Biochemist: The target is the nickel-type superoxide dismutase maturation protease from an unclassified Streptomyces.

Target sequence: MTDQGRDKRRPLGVAEVTGPSMVPTLLQGDQLLVHYGAVLRAGDVAVLCHPLQQDLLIVKRLIERREGGWWVLGDSSAAEAMDSRAFGTVPDELLLGRVRARYRPLMPGRQRSAGVLLSWLLSAVRPVAADRDVSRRLRAR

Starting nanobody, numbered sequentially along the chain: QVQLQESGGGLVQAGGSLRLSCAASGNDFSDNPVGWYRQAPGKEREFVAAIYLDGYTNYADSVKGRFTISRDNAKNTVYLQMNSLKPEDTAVYYCASYNRRYWGQGTQVTVSS

The two are predicted to dock like this:
């Protein structure tokens, strides 16, 4: 069962990051390439339905497989994180997809010189790879 | 397996108060966040309030300042104190636990003008 009524003929989608819980991996305003229905592993960054607020999507890192689901945490050590420390194991049916990449739009108000545009083009799209070392550090905290 | 039962609903005049209770059987209630939701006729079920494992609470904007969610782990019960009730609060109120996996049967709240 999917909370979003996802069509299996549309396995990819885009989501926008709000909030600071995945800093520095993801920043507010990042556009995420989401692979819906992907096999999930420890270290992946995933989009999921909020366990209590049914219309809210959140993005977290998968830390540890638990019975029927995953323990998930935000990457930021500084942000007050709404994650498994507050809501426990996230059931599998609430996990929607794996984040494959992020696109970071050019910041509003930046001067559009050739140098600024070139720098932006070289950094705007990055893969979001699984990172088991991050997951291990987050588990310890 | 968790079974949830809401109680405390009823008919109340606008401006009045009610306290809803959500009682659970089983050991897992105190280890799980609990949410309150409501559904008015012809509308989708909406989030009202939640209480989390660390005691953090949050509320829908429409009820902020009027409703208070609390937990009594000794009684294995979660409460929703509803003050300054409005006719727009009329709905069936549900509690849910284990990240919306287990739901109660609902309790009717009717606020008359």
């Amino acid at each position: 069962m999917t909370d979003q009524g996802r069509d299996k003929r549309r396995p990819l989608g885009v989501a926008e990051v709000t909030g600071p819980s995945m800093v520095p991996t993801l920043l507010q305003g990042d556009q995420l390439l989401v692979h819906y229905g992907a096999v999930l592993r420890a270290g992946d960054v995933a989009v999921l339905c909020h366990p209590l607020q049914q219309d809210l999507l959140i993005v977290k890192r998968l830390i540890e497989r638990r019975e029927g689901g995953w323990w998930v945490l935000g990457d930021s050590s500084a942000a007050e994180a709404m994650d498994s420390r507050a809501f426990g194991t996230v059931p599998d049916e609430l996990l929607l997809g794996r984040v494959r990449a992020r696109y970071r739009p050019l910041m509003p108000g930046r001067q559009r010189s050739a140098g600024v545009l070139l720098s932006w083009l070289l950094s705007a799209v990055r893969p979001v790879a699984a990172d088991r070392d991050v997951s291990r550090r987050l588990r310890a905290r | 397996q968790v079974q949830l039962q809401e109680s405390g609903g009823g008919l109340v005049q606008a401006g009045g108060s009610l306290r809803l209770s959500c009682a659970a059987s089983g050991n897992d209630f105190s280890d799980n966040p609990v949410g309150w939701y409501r559904q008015a006729p012809g509308k989708e079920r909406e989030f009202v309030a939640a209480i989390y494992l660390d005691g953090y609470t949050n509320y829908a904007d429409s009820v902020k300042g009027r409703f208070t969610i609390s937990r009594d782990n000794a009684k294995n019960t979660v409460y929703l104190q509803m003050n300054s009730l409005k006719p727009e609060d009329t709905a069936v109120y549900y509690c849910a636990s284990y990240n919306r996996r287990y739901w109660g049967q609902g309790t009717q709240v009717t606020v008359s003008s």

Structural biologist: All the structures and effects on binding are computed, not measured.

Biochemist: What does A50Y do in the binder's CDR2?

Structural biologist: It is predicted to diminish binding greatly. The parent's Ala50 rests its methyl group against target Leu52, whereas the tyrosine design has no reliable pose. There is probably too little room here for an aromatic ring.

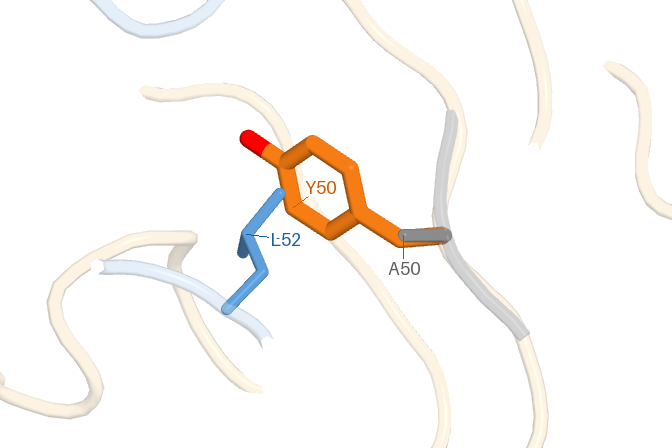
A50Y beside target Leu52, with the old side chain in gray, the new one in orange and the target in blue. Throughout, dashed lines are the polar contacts of just the one model drawn; only those that persist from model to model count as bonds in the text.

Biochemist: And R101W, in CDR3?

Structural biologist: That is computed to be highly unfavorable. Binder Arg101 forms a salt bridge with target Glu93, which tryptophan cannot do. No convincing complex emerges, so either the lost charge or the added bulk could be responsible.

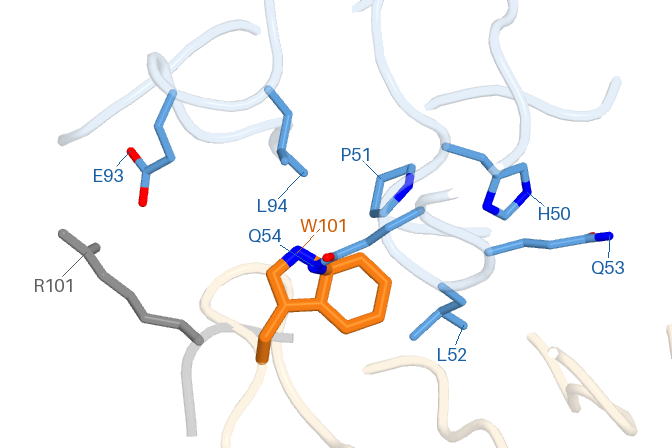
R101W with target Glu93, Leu94 and the stretch from His50 to Gln54.

Biochemist: What about G35K in CDR1, L53S and Y56F in CDR2, and N99K in CDR3?

Structural biologist: Together they are predicted to be strongly deleterious. In the parent, Gly35 grazes target Leu52, Leu53 lies against target Ala86 and Phe87, Tyr56 meets target Met82, and Asn99 sits against target Pro51 and Pro91. Lysines may be hard to accommodate on these largely nonpolar surfaces, and serine offers less packing than leucine. The new pose is uncertain, though, and no single edit can be blamed.

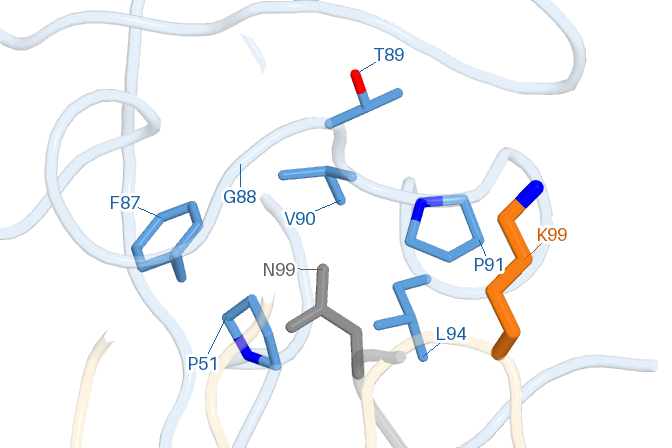
N99K near target Pro51, Phe87, Thr89 and Pro91.

Biochemist: How does the design with L53N, D54S, N99G and R100P fare?

Structural biologist: It is predicted to diminish binding sharply, and it cannot be placed with confidence. The parent's Arg100, in CDR3, hydrogen-bonds to the backbone of target His50 and Pro51 and lies along target Pro51, Leu52 and Gln54. Proline has neither that reach nor a hydrogen-bond donor, and next to a glycine it could reshape the loop. Binder Asp54 only brushes target Ala86, but making position 53 polar may add to the cost.

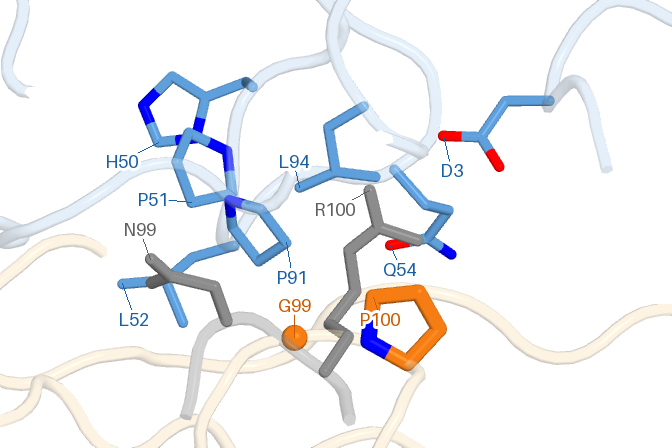
R100P and N99G with target His50, Pro51, Leu52, Gln54 and Pro91.

Biochemist: Suppose Y52I in CDR2 is combined with Y98V, N99W and R100M in CDR3?

Structural biologist: The combination is computed to be very unfavorable. The parent's Tyr52 spans target His50, Leu52, Met82, Ala86 and Phe87, while its Tyr98 has no consistent contact. This design removes the Tyr52 ring and the hydrogen-bonding group of Arg100, and adds bulk at 99. Any of these might explain why it finds no dependable pose.

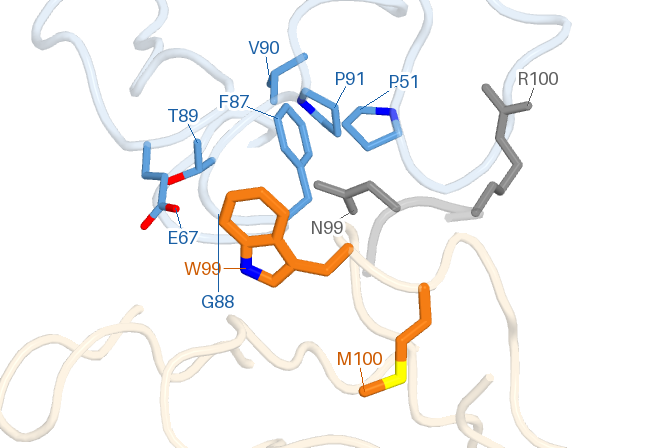
N99W and R100M with target Pro51, Glu67, Phe87 and Pro91.

Biochemist: What happens with L53F alone?

Structural biologist: It is predicted to be severely deleterious. Binder Leu53 nestles against target Ala86 and Phe87, with a backbone-to-backbone hydrogen bond to Ala86. With phenylalanine, the binder's placement becomes uncertain. Both residues are hydrophobic, so I suspect shape matters: a rigid ring may keep the two backbones apart.

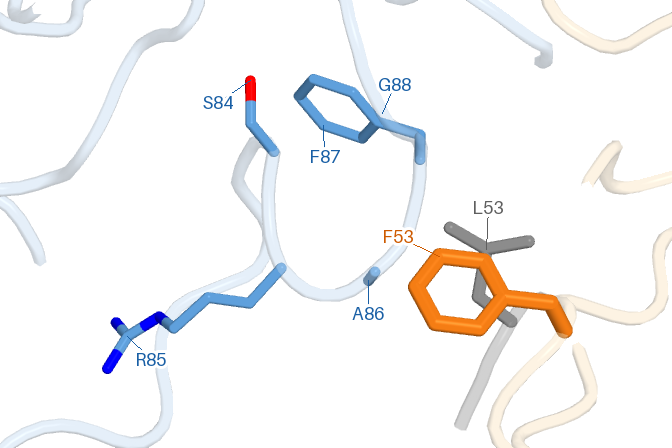
L53F beside target Ser84 through Gly88.

Biochemist: And N58E, further along CDR2?

Structural biologist: That edit is predicted to be neutral, so the starting design remains the parent. Asparagine and glutamate both hydrogen-bond to target Gln53. A glutamine amide can donate to either, and the added charge brings no evident advantage.

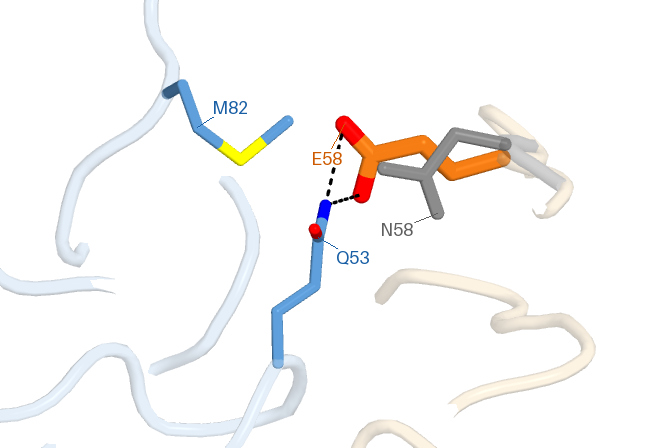
N58E with target Gln53 and Met82.

Biochemist: What does N99A do in CDR3?

Structural biologist: It is predicted to boost binding, and this design becomes the parent. Binder Ala99 keeps the packing against target Pro51 and Pro91 but gives up asparagine's hydrogen bonds to the backbone of target Phe87 and Thr89. The binder's framework Tyr37 also stops packing against target Gln54. Those losses do not explain a gain. Perhaps a methyl group suits the proline rings better than an amide, which must shed water to fit there.

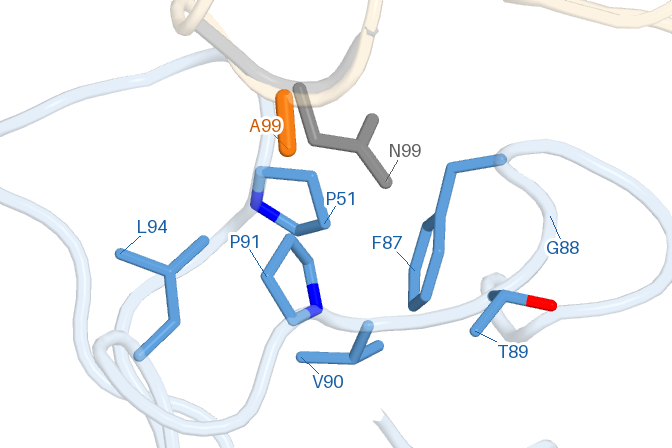
N99A among target Pro51, Phe87, Thr89 and Pro91.

Biochemist: How about Y52R, L53M, D54N and Y98W on that parent?

Structural biologist: They are computed to be strongly unfavorable, leaving no trustworthy pose. The parent's Asp54 and Tyr98 only skim the target, so suspicion falls more on replacing Tyr52 and Leu53, which both lean on target Ala86 and Phe87. Arginine would bring a charge onto that nonpolar patch, although its effect is not isolated here.

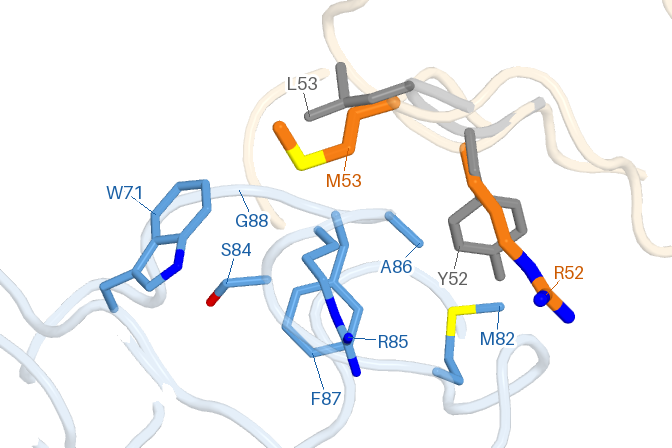
Y52R and L53M near target Met82, Arg85, Ala86 and Phe87.

Biochemist: What of D28T and N32Y in CDR1, with Y98Q and A99S in CDR3?

Structural biologist: The set is predicted to be neutral and is not carried forward. Binder positions 28 and 32 have no lasting target contact before or after, and Gln98 loses only a glancing touch on target Pro91. Ser99 meets target Pro51 and Pro91 as alanine does, consistent with a small residue fitting there.

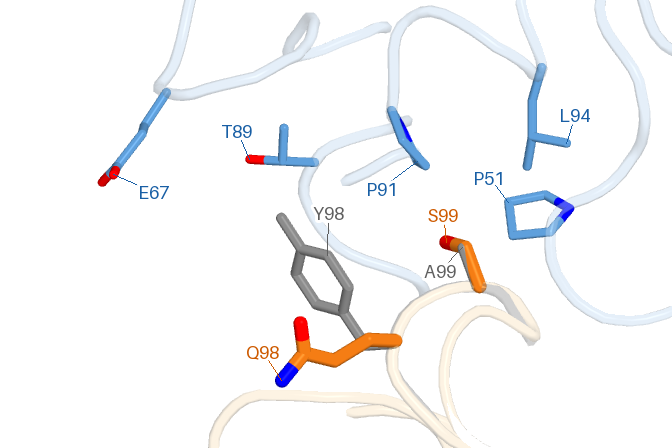
A99S and Y98Q with target Pro51, Glu67, Thr89 and Pro91.

Biochemist: What does Y52I do by itself?

Structural biologist: It is predicted to diminish binding drastically. The binder's Tyr52 bridges the target's His50 and Leu52 on one side and its Met82, Ala86 and Phe87 on the other. Isoleucine yields no well-defined complex, which suggests that a shorter, branched side chain cannot cover the same surface.

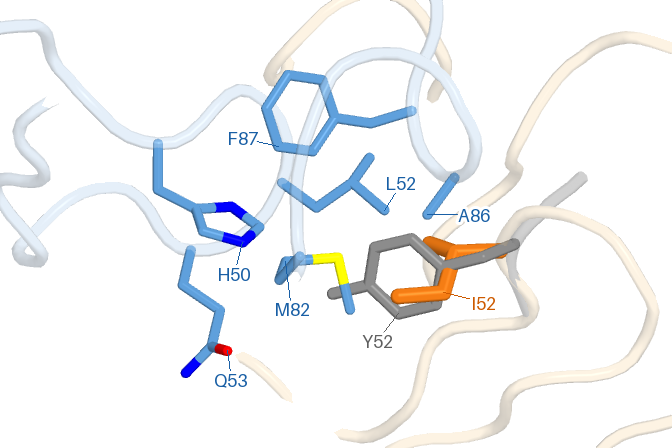
Y52I amid target His50, Leu52, Met82, Ala86 and Phe87.

Biochemist: And D28T together with the CDR2 edits L53I, D54G and Y56R?

Structural biologist: This design is predicted to be beneficial and becomes the parent. Binder Arg56 keeps tyrosine's contact with target Met82 and adds a salt bridge to target Glu80. Ile53 preserves the backbone hydrogen bond to target Ala86 and the packing against Ala86 and Phe87. The binder's Thr28 and Gly54 make no persistent contact, while its Tyr37 regains target Gln54. The salt bridge is a tempting explanation, but the edits arrive together and none can take the credit.

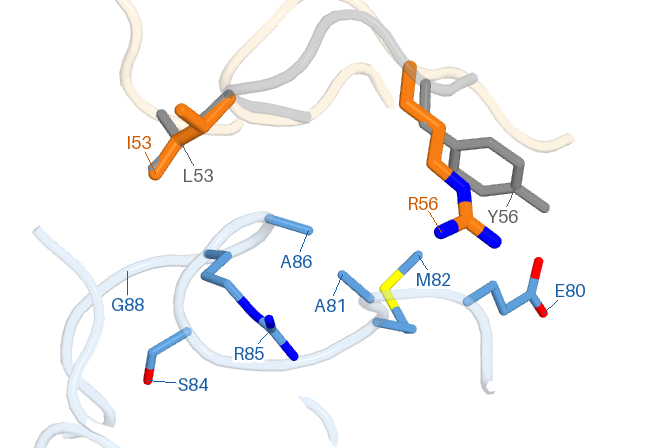
L53I and Y56R with target Glu80, Met82 and Ala86.

Biochemist: What is the effect of N58S?

Structural biologist: Predicted binding is essentially unchanged, and the parent stays. Its Asn58 now makes only marginal contact with target Gln53. In the new design, binder Ser58 and Tyr52 both hydrogen-bond to that glutamine, but these bonds may merely replace ones made with water.

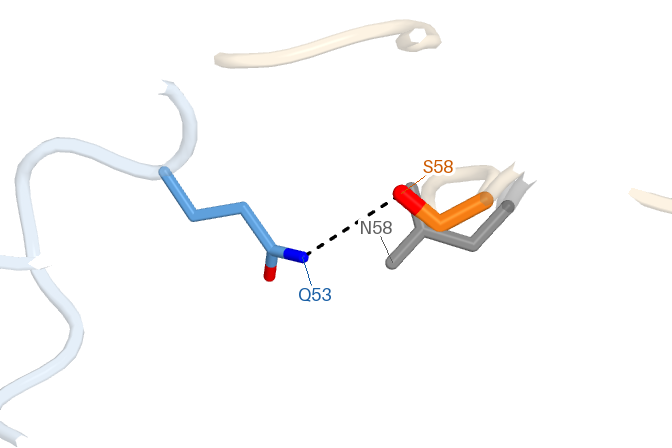
N58S next to target Gln53.

Biochemist: What if R56Y puts the tyrosine back?

Structural biologist: The reversal is predicted to be neutral, and Arg56 is retained. Binder Tyr56 loses the salt bridge to target Glu80 and, in this setting, has no stable contact with target Met82 either. The salt bridge therefore seems dispensable, and the earlier gain may owe more to the accompanying edits.

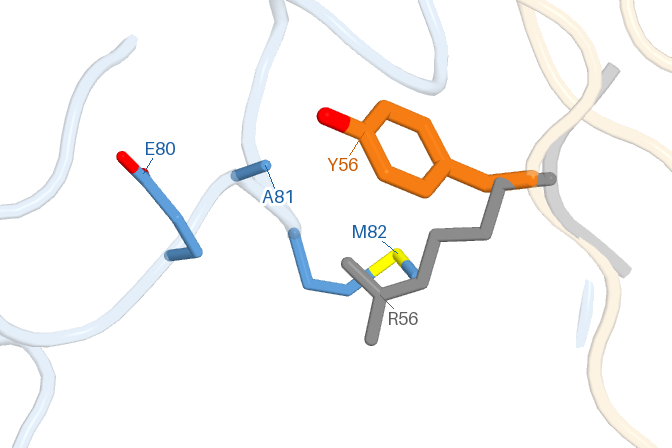
R56Y beside target Glu80, Ala81 and Met82.

Biochemist: How does Y52I fare on the current parent?

Structural biologist: Again it is computed to be highly unfavorable. The parent's Tyr52 still covers the same target patch around Leu52 and Phe87, and isoleucine again gives no credible pose. The altered CDR2 apparently depends on that ring too.

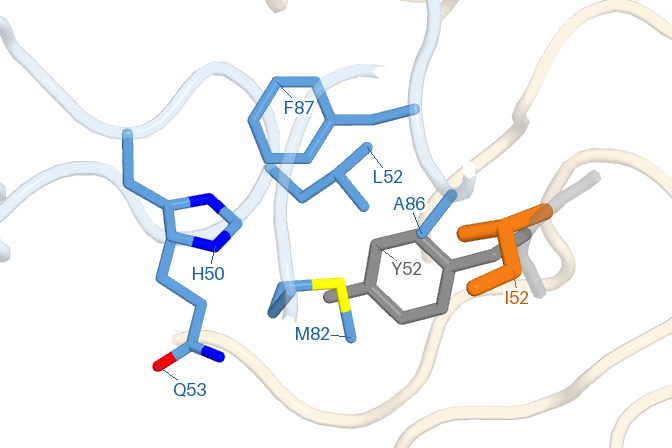
Y52I with target His50, Leu52, Gln53, Met82 and Phe87.

Biochemist: What about P33S and V34I in CDR1, plus N58Y and A99S?

Structural biologist: They are predicted to diminish binding greatly, though the contacts do not show why. Binder Ser33 keeps proline's contacts with target Leu52 and Phe87, position 34 still just grazes Leu52, and Tyr58 rests on target Gln53. Ser99 keeps its packing and adds a hydrogen bond to the backbone of target Thr89. Binder Tyr98 even gains contacts with target Glu67, Thr89 and Pro91. Losing proline's rigidity might matter, but that is a guess.

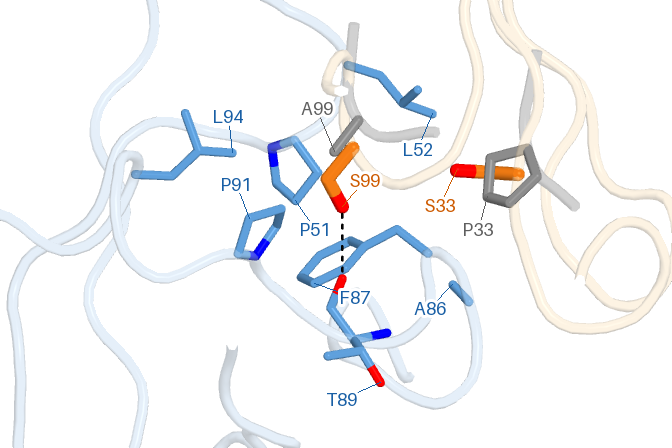
A99S and P33S with target Pro51, Leu52, Phe87, Thr89 and Pro91.

Biochemist: And Y52H and I53T in CDR2, with A99V and R101Y in CDR3?

Structural biologist: That design is predicted to be strongly deleterious, with no reliable placement on the target. Histidine and threonine offer less nonpolar surface to target Ala86 and Phe87, and valine may crowd target Pro51 and Pro91. Arg101 has only a faint contact with target Glu93 in this parent. The individual effects cannot be separated.

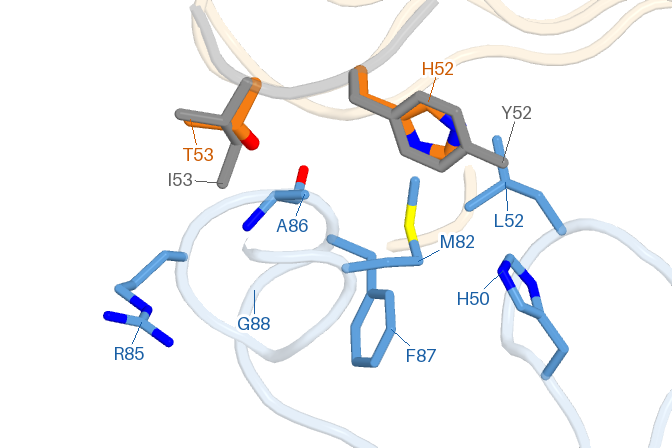
Y52H and I53T near target His50, Leu52, Met82, Ala86 and Phe87.

Biochemist: Which design comes out best overall?

Structural biologist: The one carrying D28T, L53I, D54G, Y56R and N99A. It is predicted to bind far better than the starting nanobody, with moderate confidence in the modelled interface.

Its sequence is: QVQLQESGGGLVQAGGSLRLSCAASGNTFSDNPVGWYRQAPGKEREFVAAIYIGGRTNYADSVKGRFTISRDNAKNTVYLQMNSLKPEDTAVYYCASYARRYWGQGTQVTVSS

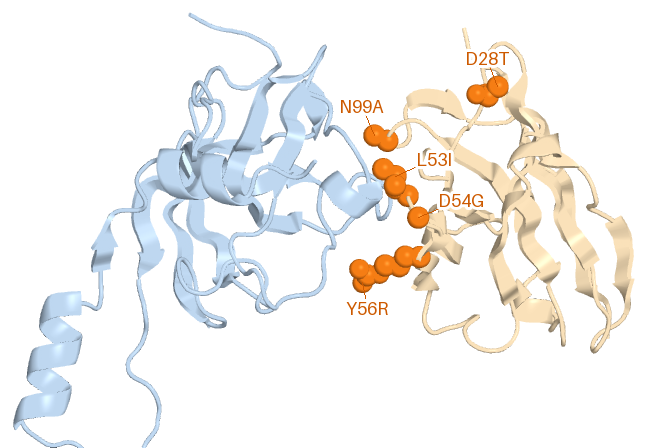
The whole final complex, with the target in pale blue, the binder in pale orange and the side chains that differ from the start as orange spheres.

Biochemist: So what does this target want from a binder?

Structural biologist: The predictions favor surrounding target Leu52 with the binder's Pro33, Tyr37, Phe47, Ala50, Tyr52 and Arg100. Hydrogen bonds from binder Tyr37, Arg100 and the backbone of Arg45 hold the same target loop. They also favor a broad tyrosine ring at binder position 52, leucine or isoleucine at 53 against target Ala86 and Phe87, and small side chains at 50 and 99, with alanine serving at both. There is more freedom at 56, which accepts arginine or tyrosine, and at 58, which accepts asparagine, glutamate or serine.

They disfavor tyrosine at 50, isoleucine at 52, phenylalanine at 53 and tryptophan in place of Arg101. Replacing Pro33 or Arg100, or putting a large residue at 99, also looks risky, though that evidence comes only from combined edits. Overall, close fit around the target's Leu52, Phe87 and neighboring prolines appears to matter more to predicted binding than extra polar contacts.